Side-chain swaps in a minibinder against a head-tail adaptor protein

A phenylalanine in a helix near the N terminus marked the site on the target, a head-tail adaptor protein from metagenomes, or possibly one domain of it.

Target: MTFATLLTDTCTTERYTEGARDNYGKPAPTWADNLVDEPCRFQTGTGRGIGRAGMEVRVGAKLVVADYLFFIGDVDITEQDRVVSGGVTYEILIVADKQDGGGSHHKECMLKAVR

Starting 76-residue minibinder: MREEYLRLIKIYKRIIETKEVDDEEMENIYDEFEEKIYKEMPADLVYILEMIKYYNPEDIVMDAKLAIEYIEEDLQ

Here is the predicted structure of the unmutated complex.
Amino acid sequence: MTFATLLTDTCTTERYTEGARDNYGKPAPTWADNLVDEPCRFQTGTGRGIGRAGMEVRVGAKLVVADYLFFIGDVDITEQDRVVSGGVTYEILIVADKQDGGGSHHKECMLKAVR
Amino acid sequence: MREEYLRLIKIYKRIIETKEVDDEEMENIYDEFEEKIYKEMPADLVYILEMIKYYNPEDIVMDAKLAIEYIEEDLQ
């Protein structure tokens, strides 16, 4: 059994790309699939030690309360990506790279649902 | 490591039986693990236990059962 066995949810990640330029030369942002049907795990963080303070993420001068703590393998995911699961799109507030003695082990993210 | 593993198994078995978590007990054992034990555990097991620390209530029995299985596999 391994850490990956606990990744029982699935998601698709999308990556920001520059789209075609308009008549004034400004690129239009587009989102392209990056990871498809990727194993992951969403948690609301109701156990002891998480609380409201544990779900807060500093974004510039403000604190944002994340909706989920999110676990995924050692995959290519960044804060400029977003997560889609169950028809909901999530903004990635932070990506933490969890290390072991040989390098990256997995990624943990804090997510905020886009409304 | 054997005594620490048996303590974890006992805690997780109680969670399976009662479907409740003793938050003070859980906090105390995890603090002990952070200071003294995590360097000796395989990294995969450390991250499994840390994930379970921040559990969803609907998942806690399943997670406790899996935690016992992971710990028993490492005891071998």

Binder helix 3 surrounded that phenylalanine, F3, with D44, Y47, I48 and M51, while helix 4 lay against target M1, L6 and R41. All structures and effects here were predicted by computer, not measured. Each trial was built on and compared with the best design so far, called the reference.

Trial 1 made Y55->L + D63->K + Y70->I + E73->M, and computed binding went down. The variant could not be placed reliably. Binder D63 had formed a salt bridge with target R41, which lysine would probably repel, but the tyrosines that met target G47 and the N terminus were also replaced.

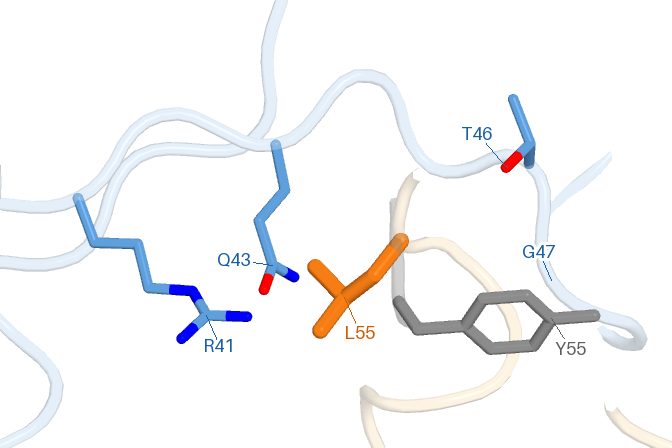
Y55->L laid onto the earlier pose, with the old side chain gray, the new one orange, and target R41, Q43, T46 and G47 blue. In every panel, a dashed line is a polar contact in that particular model; the description keeps to bonds found in a majority of the models.

In trial 2, D44->H + Y55->Q made the modelled interaction much weaker, leaving its geometry uncertain. Binder D44 had hydrogen-bonded to target H105 and the F3 backbone, an arrangement that a bulkier histidine may not reproduce.

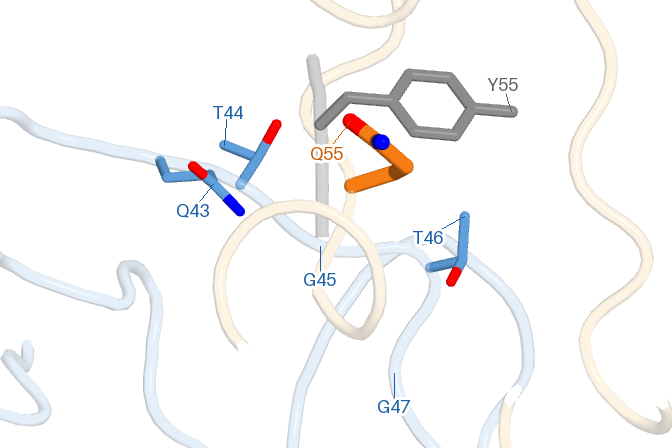
Y55->Q beside target Q43 through G47.

Trial 3, K53->L in helix 3, left computed binding about level. The lysine had only grazed target R48, and the leucine hydrogen-bonded to it backbone to backbone, which requires no particular side chain. The swap was not kept.

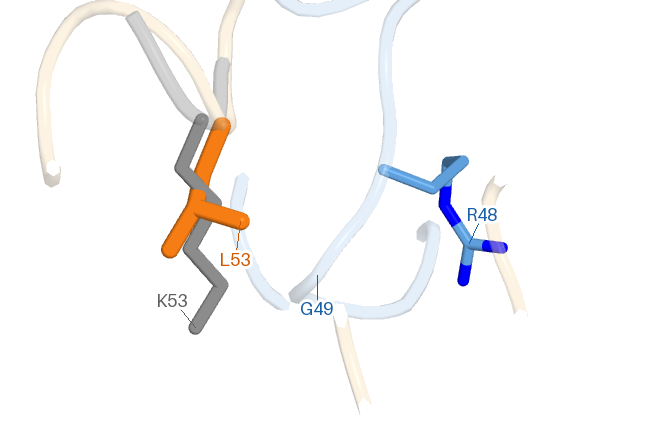
K53->L near target R48 and G49.

With Y47->R + I48->K + E69->R + E73->D in trial 4, computed binding went down sharply, and no dependable pose emerged. Binder Y47 had nestled among target F3, K98, Q99, H105 and H106, and binder I48 against target T2, F3 and L6. Burying positive charges around F3 was probably costly.

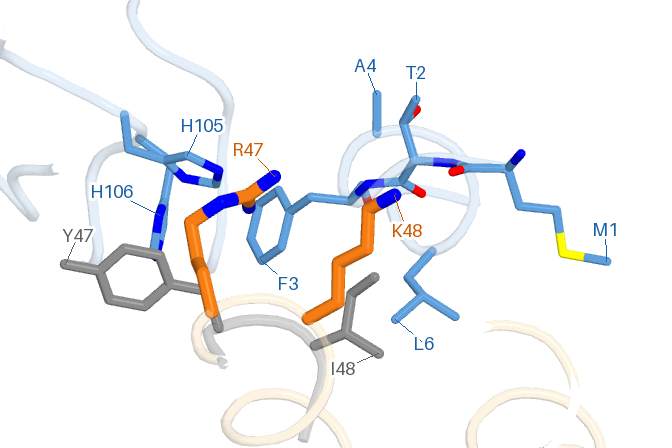
Y47->R + I48->K laid onto the earlier pose, near target F3, L6, H105 and H106.

Trial 5 combined Y38->G + K53->L + E58->K + D59->N, and the modelled interaction got much stronger. In the binder's loops, N59 now rested against target R41, G38 brushed target D100 and G101, and K58 made no lasting contact. Binder L53 only skimmed target R48. Elsewhere, binder I37 and A43 reached target D100 and H105, respectively, and binder E50 gained a salt bridge to target K98. Glycine may have let its loop settle closer, though no swap could be credited alone. This became the reference.

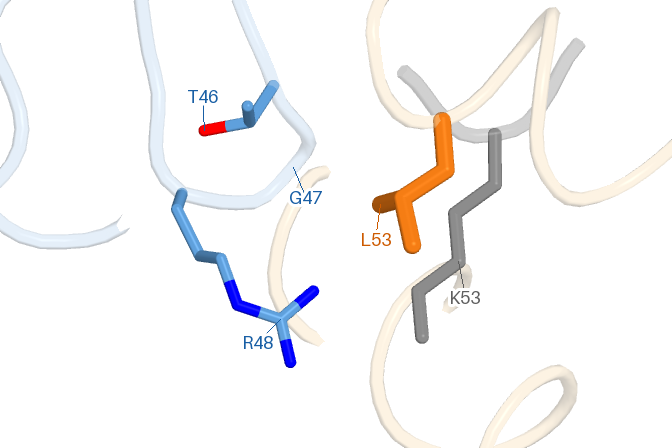
K53->L beside target T46, G47 and R48.

Trial 6 made A67->G in helix 4, and computed binding went up. Neither residue steadily touched the target, and binder Y70 lost its packing with target T2, so the contacts did not explain the gain. The swap was carried forward.

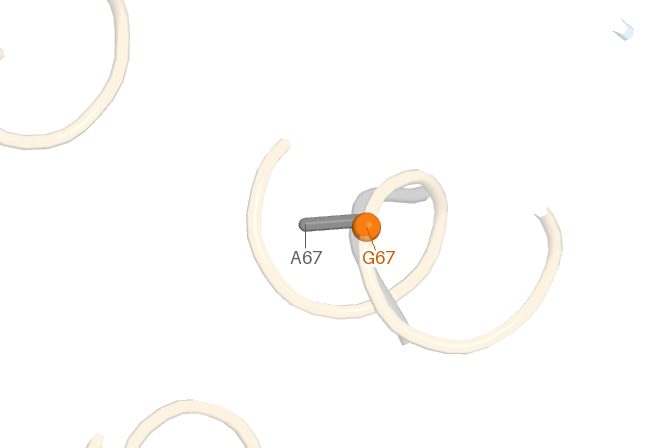
A67->G, with no target residue close enough to draw.

In trial 7, E34->D + D44->G + M51->E + L66->V made the modelled interaction far weaker, with no trustworthy placement. Binder M51 had filled a pocket lined by target F3, L6, R41, Q43 and F71. A carboxylate likely suited its hydrophobic walls poorly, and glycine removed the hydrogen-bonding side chain of binder D44.

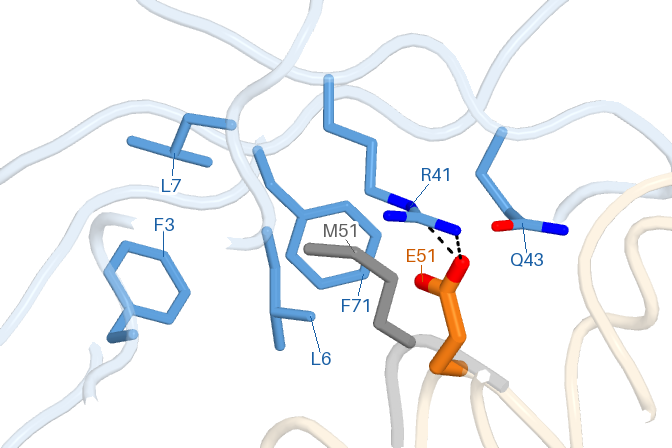
M51->E among target F3, L6, R41, Q43 and F71.

F33->Y + L66->V, trial 8, made little difference to computed binding. Binder position 33 in helix 2 stayed off the interface. In helix 4, valine preserved leucine's hydrophobic contacts with target M1 and L6 and added T5. The reference stood.

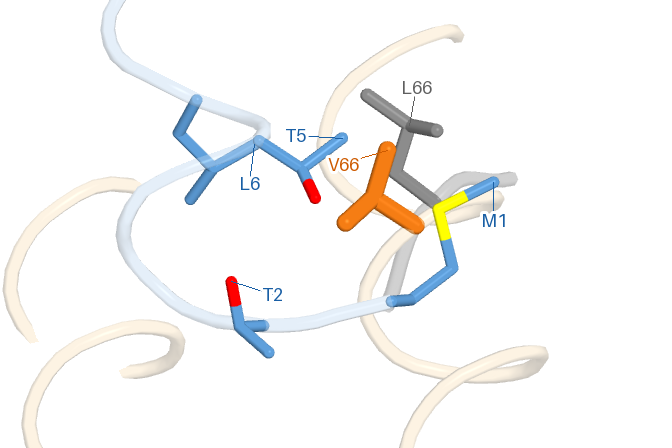
L66->V against target M1, T2, T5 and L6.

Trial 9 introduced D23->M + E27->N + L53->A + D63->I, and computed binding went far down. Two salt bridges disappeared, from binder E27 in helix 2 to target R52 and from binder D63 to target R41. The new N27 lay against target R48, but neutral side chains presumably served this arginine-rich surface less well.

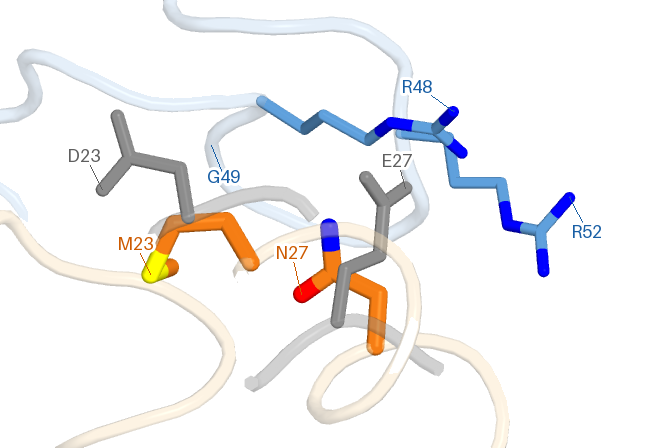
E27->N + D23->M near target R48, G49 and R52.

After D44->W + Y47->A + I48->F + E69->V in trial 10, the modelled interaction got much weaker and the pose became unreliable. Three binder residues around target F3 had changed size together. Alanine probably left a cavity, while the new rings may have crowded their neighbours.

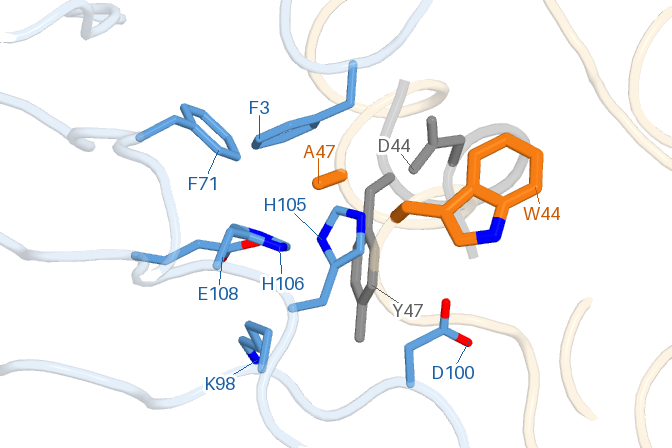
Y47->A + D44->W around target F3, K98, H105 and H106.

Trial 11 tested E50->Y in helix 3, and computed binding went down steeply. The tyrosine lay against target F71 and E108, but the salt bridge to target K98 was gone, as was binder Y47's packing with target Q99. The charge pair apparently outweighed any repulsion between the glutamate and target E108.

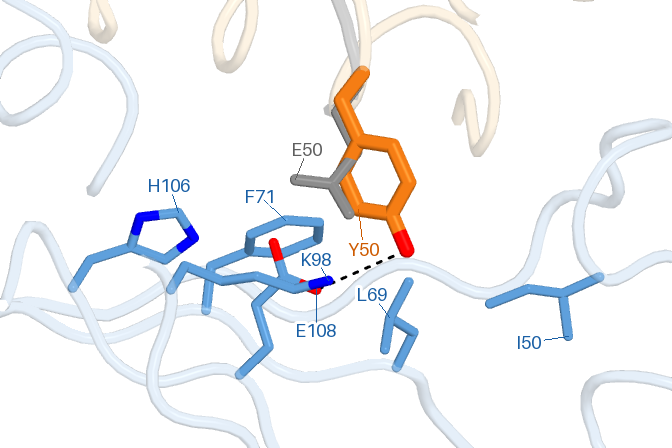
E50->Y among target F71, K98 and E108.

In trial 12, M51->F + Y54->F left the modelled interaction much weaker. Binder F51 retained most of methionine's partners but no longer packed against target Q43. In the following loop, binder F54 lacked tyrosine's hydrogen bond to the target I50 backbone. The bridge from binder E50 to target K98 also broke, suggesting that the rigid ring, the missing hydroxyl or both had shifted the fit.

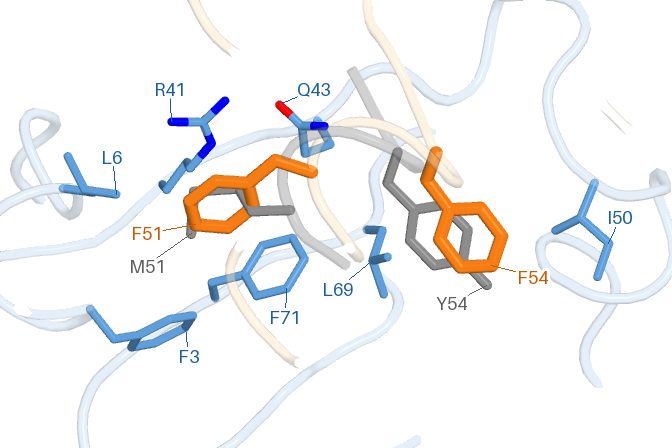
M51->F + Y54->F near target F3, Q43, I50, L69 and F71.

Trial 13 put Y70->I + E73->W into helix 4, and computed binding went down markedly. Isoleucine still touched target M1, but tryptophan gave up glutamate's hydrogen bond to the M1 backbone and found no stable partner. That polar contact may have mattered, although the swaps were not separated.

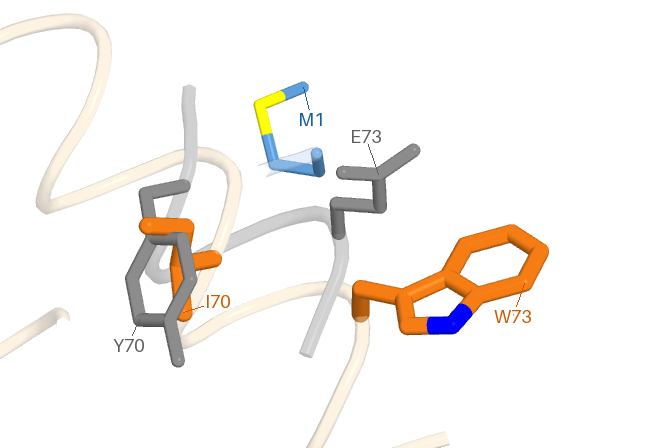
Y70->I + E73->W beside target M1.

With E27->M + Y30->R in helix 2, trial 14 left the modelled interaction essentially unchanged. Binder position 27 lost its salt bridge to target R52, and binder R30 found no steady partner. Binder E34 gained a bridge to target K98, perhaps compensating. Neither swap was kept.

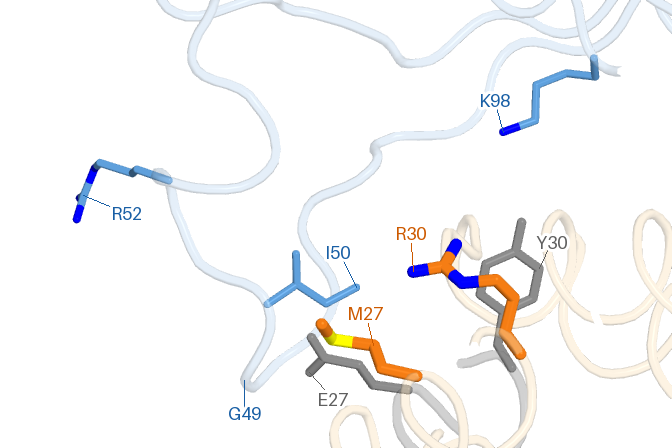
E27->M + Y30->R near target I50, R52 and K98.

Trial 15 took L66->V alone, and computed binding held about steady. Valine again met target M1, T5 and L6, so this patch seemed to accept either aliphatic side chain. Leucine stayed in the reference.

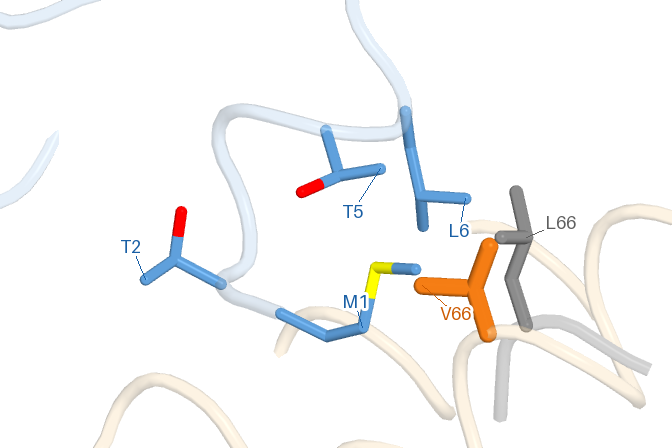
L66->V beside target M1, T2, T5 and L6.

In trial 16, I60->V + D74->E made the modelled interaction stronger. Neither helix 4 position had lasting contact with the target before or after. Binder D23 gained a hydrogen bond to the target R48 backbone, and binder N56 stopped packing against target T44, so the benefit was presumably indirect. Both swaps entered the reference.

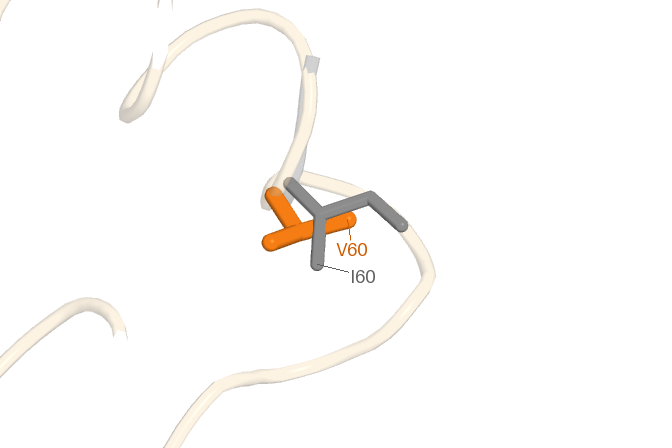
I60->V, with no target residue within drawing range.

Trial 17 applied E50->Y to this reference, and computed binding went down sharply. Glutamate already touched target F71, so tyrosine's packing on target F71 and E108 seemingly offered little in return for the lost salt bridge to K98.

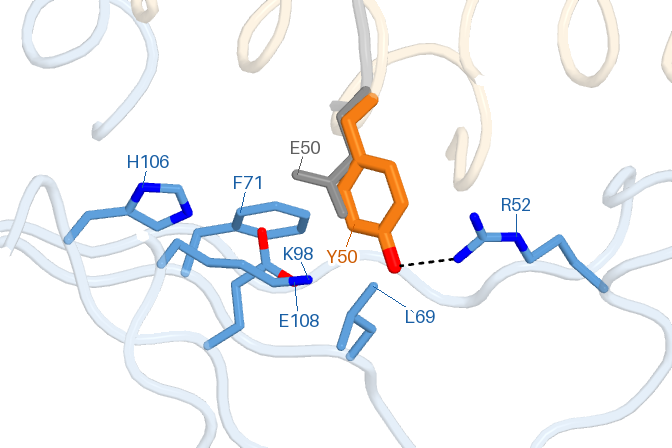
E50->Y near target R52, F71, K98 and E108.

The best design came from trial 16 and carried Y38->G + K53->L + E58->K + D59->N + I60->V + A67->G + D74->E. Its interface was confidently predicted, and its computed binding was far above that of the start.

Final design: MREEYLRLIKIYKRIIETKEVDDEEMENIYDEFEEKIGKEMPADLVYILEMILYYNPKNVVMDAKLGIEYIEEELQ

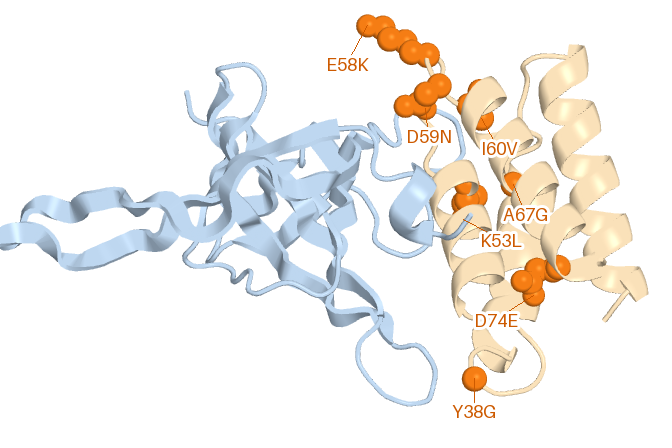
The final complex, with the target pale blue, the binder pale orange and side chains that differ from the start as orange spheres.

Against this target, the predictions favored keeping the binder's helix 3 core around target F3: a small hydrogen-bonding acid at 44, tyrosine at 47, an aliphatic residue at 48 and a flexible hydrophobic methionine at 51. Best supported was glutamate at binder position 50, paired with target K98, since replacing it alone with tyrosine was twice costly. Grouped swaps also pointed to keeping binder Y54 for hydrogen bonding to the target's glycine-rich loop, an acid at 63 facing target R41, and glutamate at 73 by the target M1 backbone. Binder position 66 accepted leucine or valine, and the salt bridge from binder E27 appeared replaceable. The predictions disfavored new charges or large size changes around target F3, and removal of the acids at binder positions 44, 50, 63 and 73. The predicted gains came from swaps at the rim or away from the interface that left this core intact.